Mutating a minibinder against a chromophore lyase

The starting design was a 64-residue minibinder with no confidently placed pose on its target, a chromophore lyase from Cyclobacteriaceae. All structures and binding outcomes described here were computed rather than measured.

Target sequence: MKKTVFFLLFILSISSFALAQERILEPLKVSQIRGINVFGKPVDNQTRCVHWHSDLDIIAIKFKCCDKYYPCFSCHEEEADHEHQVWPKTEFDQKAILCGVCGTELGIQEYMNSNNTCPKCQSAFNPGCSKHYHLYFETDPKQ

Starting design: QLSEEEYVERMIEAAKNKNLMKELVKQMAEQGFSKRERRRVLFRAEARYENQYGEDFPDFDDLL

Computed backbone of the complex, before any changes:
Amino acid sequence: MKKTVFFLLFILSISSFALAQERILEPLKVSQIRGINVFGKPVDNQTRCVHWHSDLDIIAIKFKCCDKYYPCFSCHEEEADHEHQVWPKTEFDQKAILCGVCGTELGIQEYMNSNNTCPKCQSAFNPGCSKHYHLYFETDPKQ
Amino acid sequence: QLSEEEYVERMIEAAKNKNLMKELVKQMAEQGFSKRERRRVLFRAEARYENQYGEDFPDFDDLL
């Protein structure tokens, strides 16, 4: 009798803990967008994230340091156990920008020359991202 | 001493006051935040500010 009551209470406690653990352990999952893994905390299938989610926040960036797409710098820094690295100019032909609308991958130089527009699907990118290029790509020193 | 989250909140309040922002960044450095940590906090403040107000957050990278 005592062991049976303790066992039932233990099962109920484990069930409550397991349900709470599942809600805590269901963070924003790695999202696959057009067959490409996007890490961090995306909130939709167009790479908007918990940090940046305006209508124009539709790109993910592949980080030089880990070769993974993240929606933004904060998504990378919250997950990464390493220092971020920038792409050197000698590698600006590398595909490192994902359009979240159509899934095309752009080279870094191609993206910088895109006038904030996807060359494949014509979706508009957030033009404010250019002030953050130094977080992802080698830039010239400010004068 | 302020936490990282408290700095984010103060930086949002200082978005239109570069002198106040400069003092916050200096205070973080004096408290022992590395340049990487100061950059991380500033970028978090930027994202939160633009989500809250729908306005551009000025470029303060020269203060880091």
């Amino acid at each position: 009798m005592k062991k049976t009551v303790f066992f039932l209470l233990f099962i109920l406690s484990i069930s409550s803990f397991a349900l709470a653990q599942e809600r805590i352990l269901e963070p924003l999952k790695v999202s696959q967008i057009r067959g490409i893994n996007v890490f961090g905390k995306p909130v939709d299938n167009q790479t908007r994230c918990v940090h940046w989610h305006s209508d124009l926040d539709i790109i993910a960036i592949k980080f030089k340091c880990c070769d993974k797409y993240y929606p933004c710098f904060s998504c990378h820094e919250e997950e990464a156990d390493h220092e971020h690295q920038v792409w050197p100019k000698t590698e600006f032909d590398q595909k490192a920008i994902l359009c979240g609308v159509c899934g095309t991958e752009l080279g870094i130089q191609e993206y910088m020359n895109s006038n904030n527009t996807c060359p494949k699907c014509q979706s508009a990118f957030n033009p404010g991202c250019s002030k953050h290029y130094h977080l992802y790509f080698e830039t010239d020193p400010k004068q | 001493q302020l936490s990282e989250e408290e700095y984010v909140e103060r930086m949002i309040e200082a978005a239109k006051n570069k002198n106040l922002m400069k003092e916050l960044v200096k205070q973080m450095a004096e408290q022992g935040f590395s340049k990487r940590e100061r950059r991380r906090v500033l970028f978090r403040a930027e994202a939160r500010y633009e989500n809250q107000y729908g306005e551009d957050f000025p470029d303060f990278d020269d203060l880091l």

Each variant was made from, and compared with, the template, meaning the best design up to that point. Mutations always refer to the binder.

1. E50H, in helix 3, left the modelled interaction about the same. Neither the glutamate nor the histidine version settled on the target, so there were no reliable contacts to compare. The starting design remained the template.

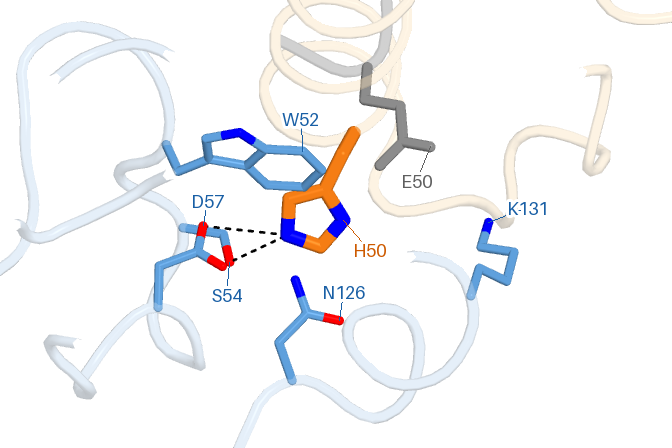
E50H near target W52, S54, D57, N126 and K131, with the old side chain gray, the new one orange and target residues blue. Dashes in these pictures mark polar contacts in a single prediction; a bond that most other predictions lack is treated as absent in the text.

2. A47K was expected to reduce affinity and was dropped. It put a long, positive side chain in place of a small one on helix 3. With both poses uncertain, no contact explained the decline.

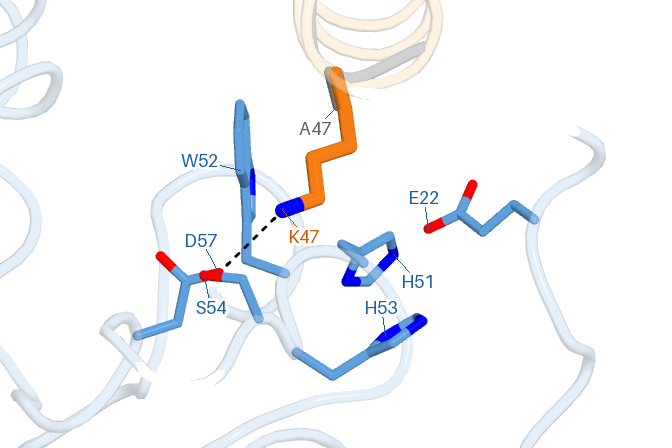
A47K near target H51, W52, H53 and S54, with the old binder laid onto the new pose.

3. With F43L, the modelled interaction got stronger. The binder now took up a definite pose, with L43 on helix 3 resting against target F73. Leucine is nonpolar and suits an aromatic face, but so does phenylalanine, so the gain probably reflected a difference in fit. This variant became the template.

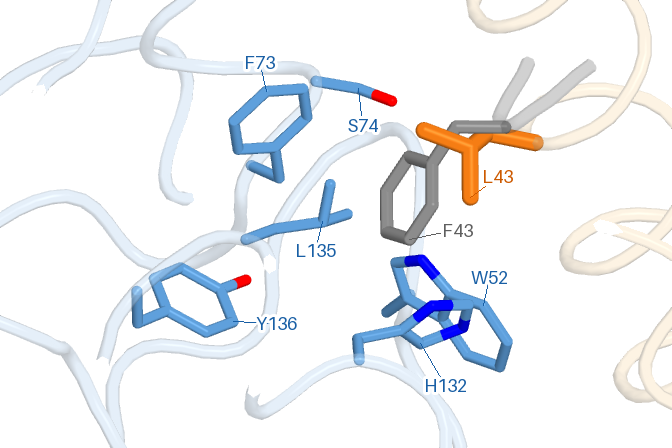
F43L with target W52, F73, S74, H132, L135 and Y136.

4. E13Q made no appreciable difference to predicted affinity. It removed a negative charge from helix 1, at a position that made no lasting contact with the target in either form. The template kept E13.

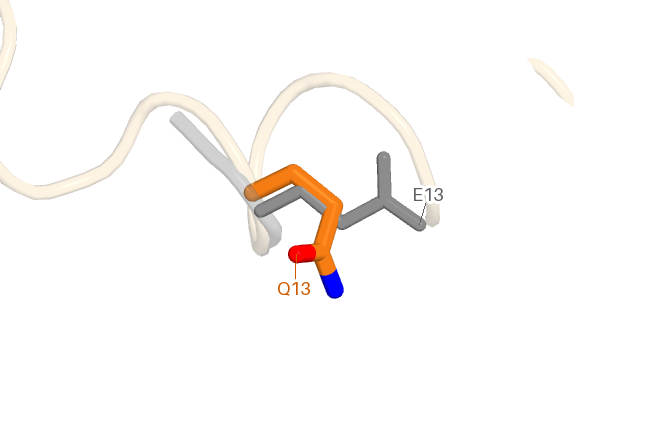
E13Q, with no target residue close enough to be drawn.

5. R36P/E50K/N51V made the modelled interaction much weaker and was discarded. In the template, R36 formed salt bridges with target E77 and E83, while E50 lay against target W52 and paired with K131. Binder N51 hydrogen-bonded to the backbone of target H51 and touched H53. After these helix 3 mutations, the pose was no longer defined. Proline can disrupt a helix, lysine reverses the charge and valine has no side-chain hydrogen bonding, but their effects could not be separated.

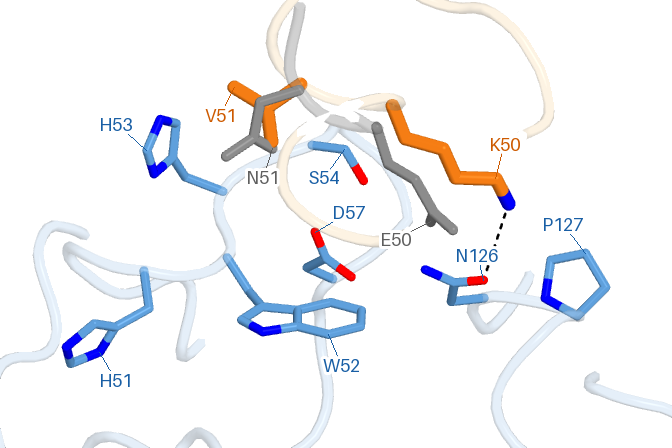
N51V and E50K near target H51, W52, H53, S54 and D57.

6. Predicted affinity fell with E46Y. The glutamate on helix 3 had lain against target W52, formed a salt bridge with K131 and hydrogen-bonded to H132. Tyrosine is bulkier and uncharged, so it probably could not serve this mixed polar and aromatic site as well. The pose became uncertain, and E46 stayed.

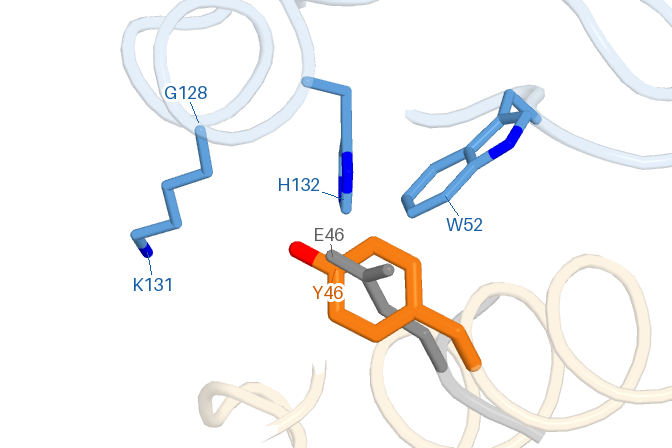
E46Y with target W52, G128, K131 and H132.

7. R10L was about neutral for the modelled interaction. The pose shifted, although neither arginine nor leucine at this helix 1 position engaged the target consistently. The mutation was not kept.

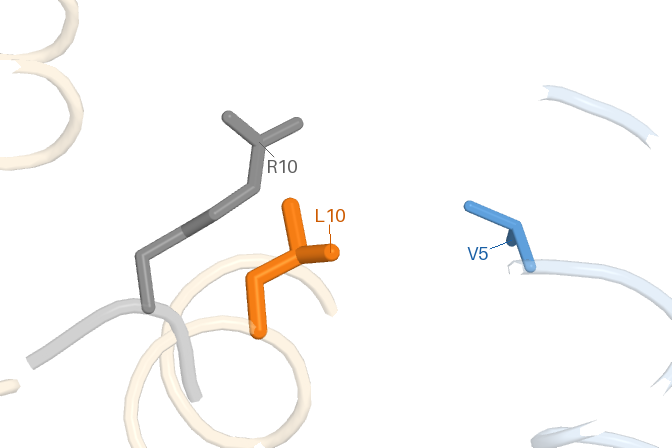
R10L with target V5.

8. L43N was expected to reduce affinity sharply. Leucine had packed against target F73, and with asparagine the binder lost its defined pose. The two side chains are similar in size, which suggested that nonpolar character was what this spot needed. The template retained L43.

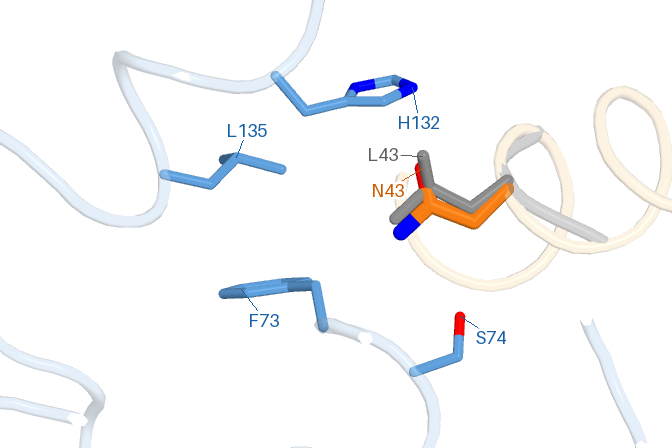
L43N near target F73, S74, H132 and L135, with the variant laid onto the earlier design's pose.

9. A47S strengthened the modelled interaction and was carried forward. Alanine had touched target W52, whereas serine reached both W52 and H51. Further along helix 3, R36 gained a hydrogen bond to the backbone of target A80. A small hydroxyl group may have filled the space beside the two rings better, with little risk of crowding them.

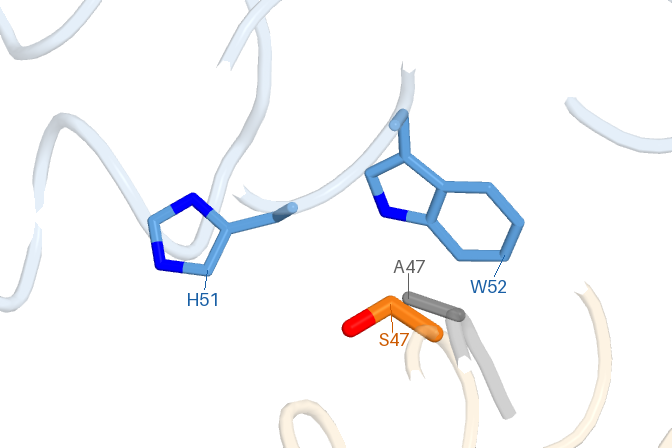
A47S with target H51 and W52.

10. F57L, in the loop after helix 3, was expected to enhance affinity. Both residues hydrogen-bonded to target K131 through their backbone, so the local contact did not explain the gain. Elsewhere, L43 reached target H132, D59 hydrogen-bonded to target H134 and R36 to the backbone of target E77, while D56 lost a salt bridge with target K131. Leucine may have let the loop settle differently. It joined the template.

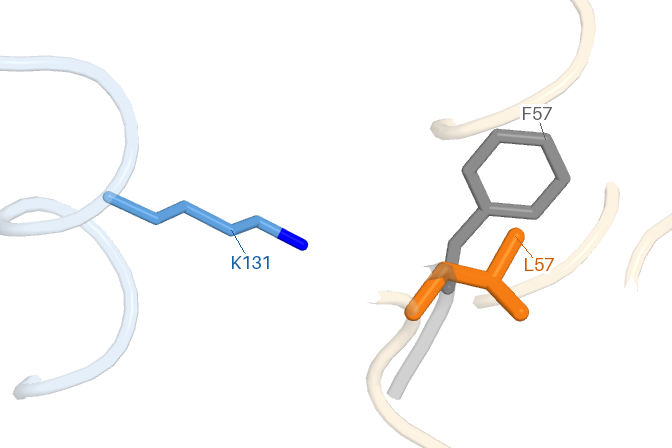
F57L with target K131.

11. E13Q, tried on the updated template, again left predicted affinity essentially unchanged. The position still had no persistent partner on the target, and the mutation was set aside.

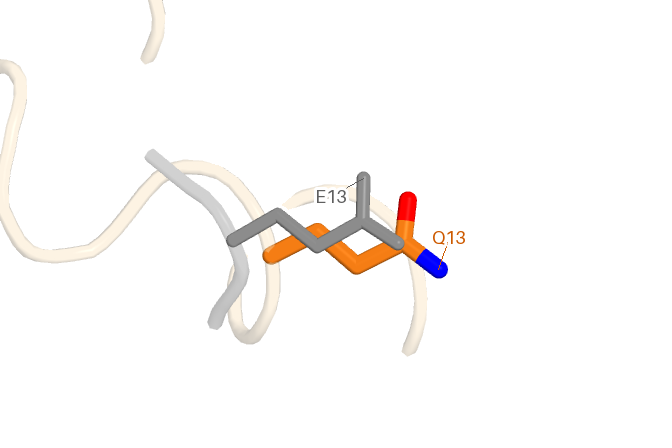
E13Q, with no target residue near enough to show.

12. With M11F/L43Y/R44A, the modelled interaction got stronger. Y43 kept leucine's contacts with target F73 and H132 and added L135, plausibly because its broad ring covered more of that patch. Next to it, R44A gave up a salt bridge with target E78 and only grazed S74. Position 11, in helix 1, stayed clear of the target.

Binder R36 now packed against target E83 but lost its bond to the E77 backbone, R40 settled against target E77, and R39 traded target L135 for H84. No single mutation could be credited, and all three entered the template.

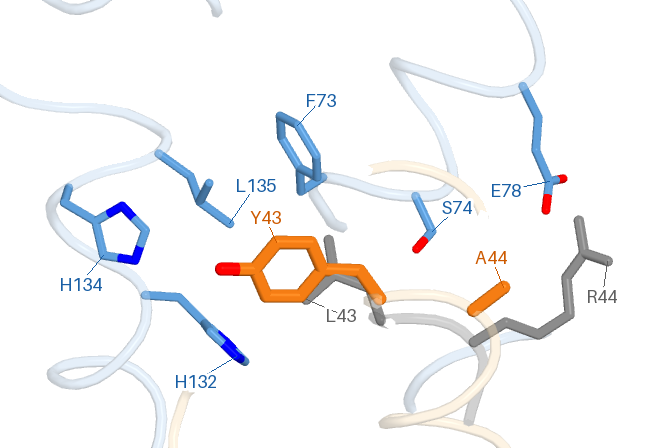
L43Y and R44A with target F73, S74, E78, H132, H134 and L135.

13. R40F/A44E/L57Y brought a large drop in predicted affinity. R40 had lain against target E77, whereas F40 met E78 without a positive charge to complement it. E44 only brushed target H51, and Y57 kept the backbone bond to target K131. The pose shifted: E46 gained packing against target H132, but R36 lost its hold on target A80, H82 and E83. Making the binder more negative beside an acidic patch was one possible cause. None of the mutations was kept.

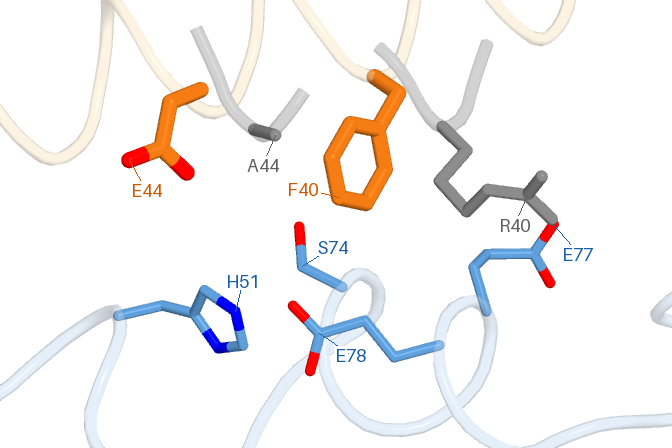
R40F and A44E with target H51, S74, E77 and E78.

14. The modelled interaction became far weaker with R36A/E50L/D61N, and the template stood. R36 had paired with target E77, packed against E83 and hydrogen-bonded to the backbones of A80 and H82; alanine kept none of this. L50 touched target W52 and S54 but could not pair with K131. In the loop, N61 bonded to the target K131 backbone, where D61 had rested on H134.

As the binder shifted, Y43 reached target W52, R39 left target F73 and H84 for H134, and R40 left target E77. Losing the R36 anchor was a likely contributor, though it was not tested alone.

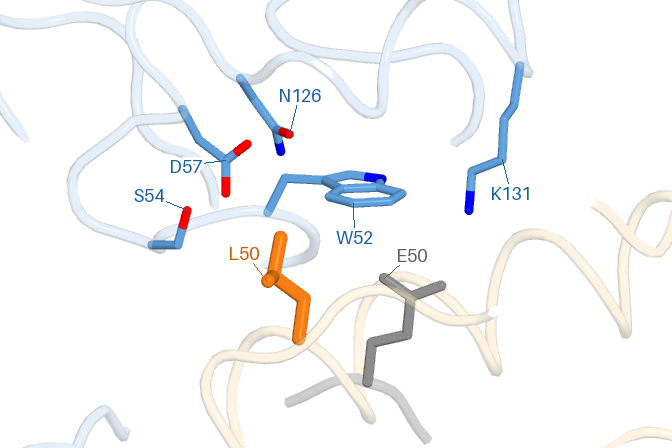
E50L with target W52, S54, D57, N126 and K131.

15. R39V/Y43E/S47A was expected to reduce affinity greatly and was rejected. R39 had packed against target F73 and H84, Y43 against target F73, H132 and L135, and S47 against target H51 and W52. No reliable pose remained. The variant shortened R39, reversed the helpful serine mutation and put a charge where the L43N variant had already argued against a polar group, so any of these could have contributed.

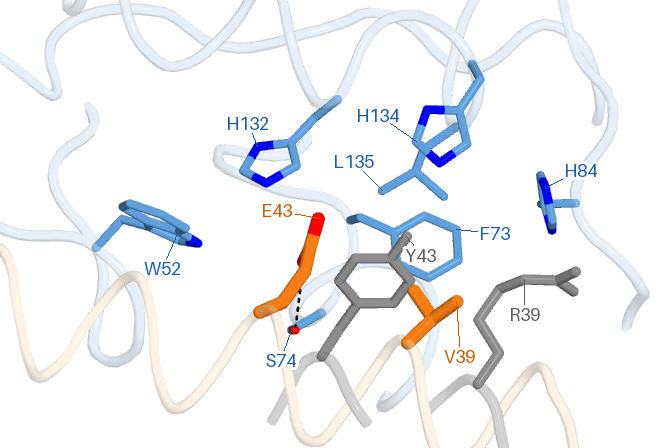
Y43E and R39V near target W52, F73, S74, H84, H132, H134 and L135.

16. E13Q once more had no clear effect on the modelled interaction. Glutamine, like glutamate, found no regular contact with the target, so the template stayed as it was.

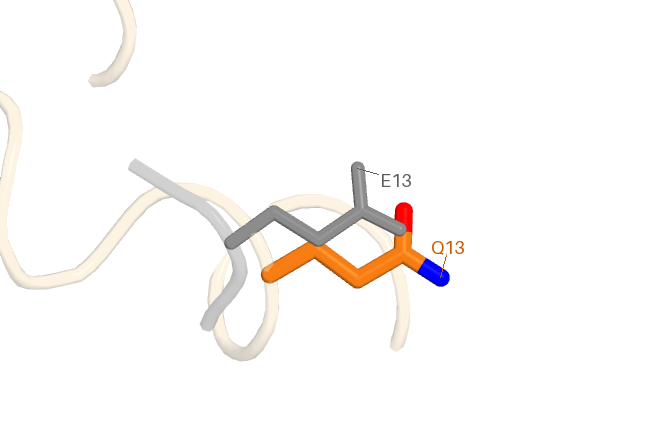
E13Q, without any target residue within drawing range.

17. E50K on its own left predicted affinity about level. Lysine still lay against target W52, but the salt bridge with K131 was gone. Binder D56 paired with target K131 instead, R40 bonded to the target E77 backbone and E46 packed against target H132, while L57 and D59 let go of target K131 and H134, respectively. These exchanges may have balanced out, and they suggested that E50K alone was not behind the loss in variant 5. The template kept E50.

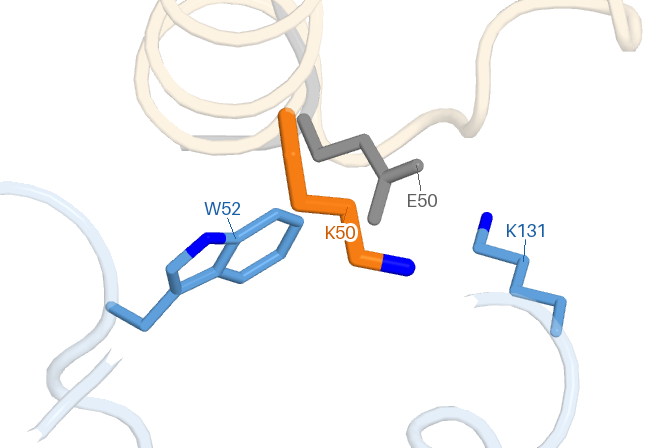
E50K with target W52 and K131.

18. D59E neither strengthened nor weakened the modelled interaction noticeably. Aspartate had packed against and hydrogen-bonded to target H134, whereas the longer glutamate formed a salt bridge with target K142. Binder D61 took over the bond to target H134, and D56 paired with target K131 as L57 released it. E46 swapped packing on target W52 for H132. The acidic loop appeared to have several comparable arrangements, and D59 was retained.

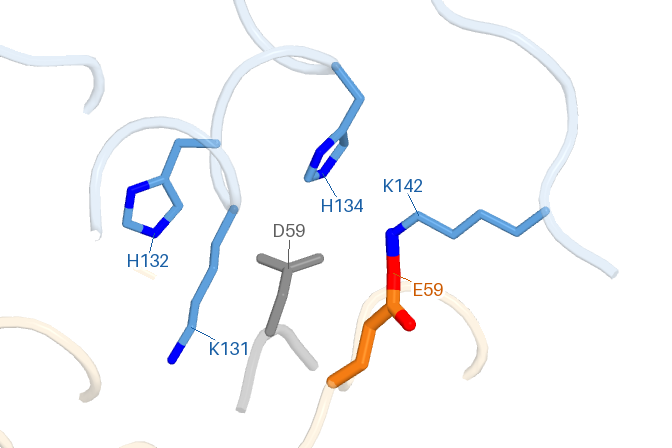
D59E with target K131, H132, H134 and K142.

19. R39F weakened the modelled interaction severely and was not adopted. Arginine had lain against target F73 and H84, and with phenylalanine the pose became uncertain. Aromatic neighbors were evidently not enough to favor another ring. Arginine's reach, flexibility or positive charge may have been needed here.

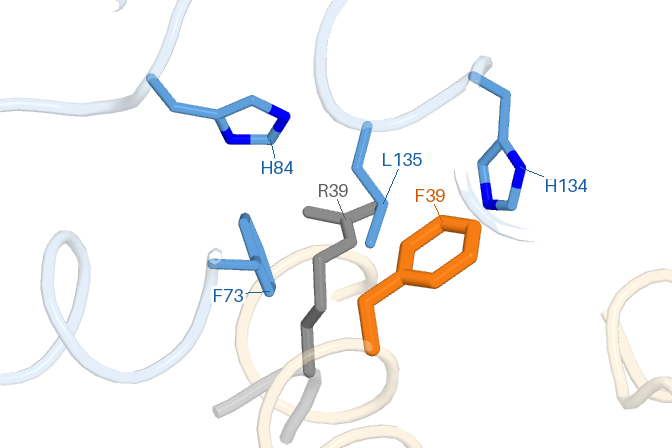
R39F near target F73, H84, H134 and L135.

The best design overall was variant 12, which differed from the start by M11F/F43Y/R44A/A47S/F57L. It had a confidently modelled interface and was expected to bind far more strongly than the starting design.

Final design: QLSEEEYVERFIEAAKNKNLMKELVKQMAEQGFSKRERRRVLYAAESRYENQYGEDLPDFDDLL

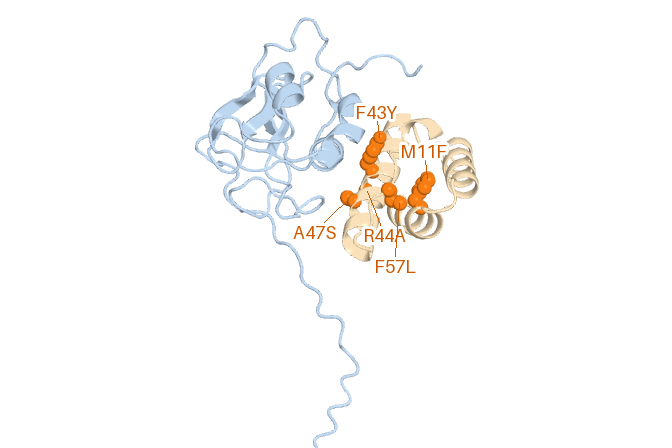
The final complex, with the target pale blue, the binder pale orange and side chains that differ from the start as orange spheres.

For this target, the predictions favored an interface carried by helix 3 and the following loop. At one end, they favored arginines: R36 at the acidic patch of target E77 and E83 and the nearby backbone, R39 against target F73 and H84, and R40 against target E77. The support was most direct for R39, since the other two were changed only in combinations. In the middle, they favored leucine or tyrosine at position 43, against target F73 and H132, although the original phenylalanine gave no defined pose.

Further along, the preferred residues were glutamate at 46, beside target W52, K131 and H132, and a small serine at 47, against target H51 and W52, with N51 bonding to the target H51 backbone. In the loop, leucine did better than phenylalanine at 57, and acidic residues lay near target H134. Positions 10, 13, 50 and 59 tolerated the single mutations tried, and the salt bridge from R44 could be spared in combination. The predictions argued against a small polar or acidic residue at 43, an aromatic ring at 39 or 46, lysine at 47, and combinations that removed R36 or R40.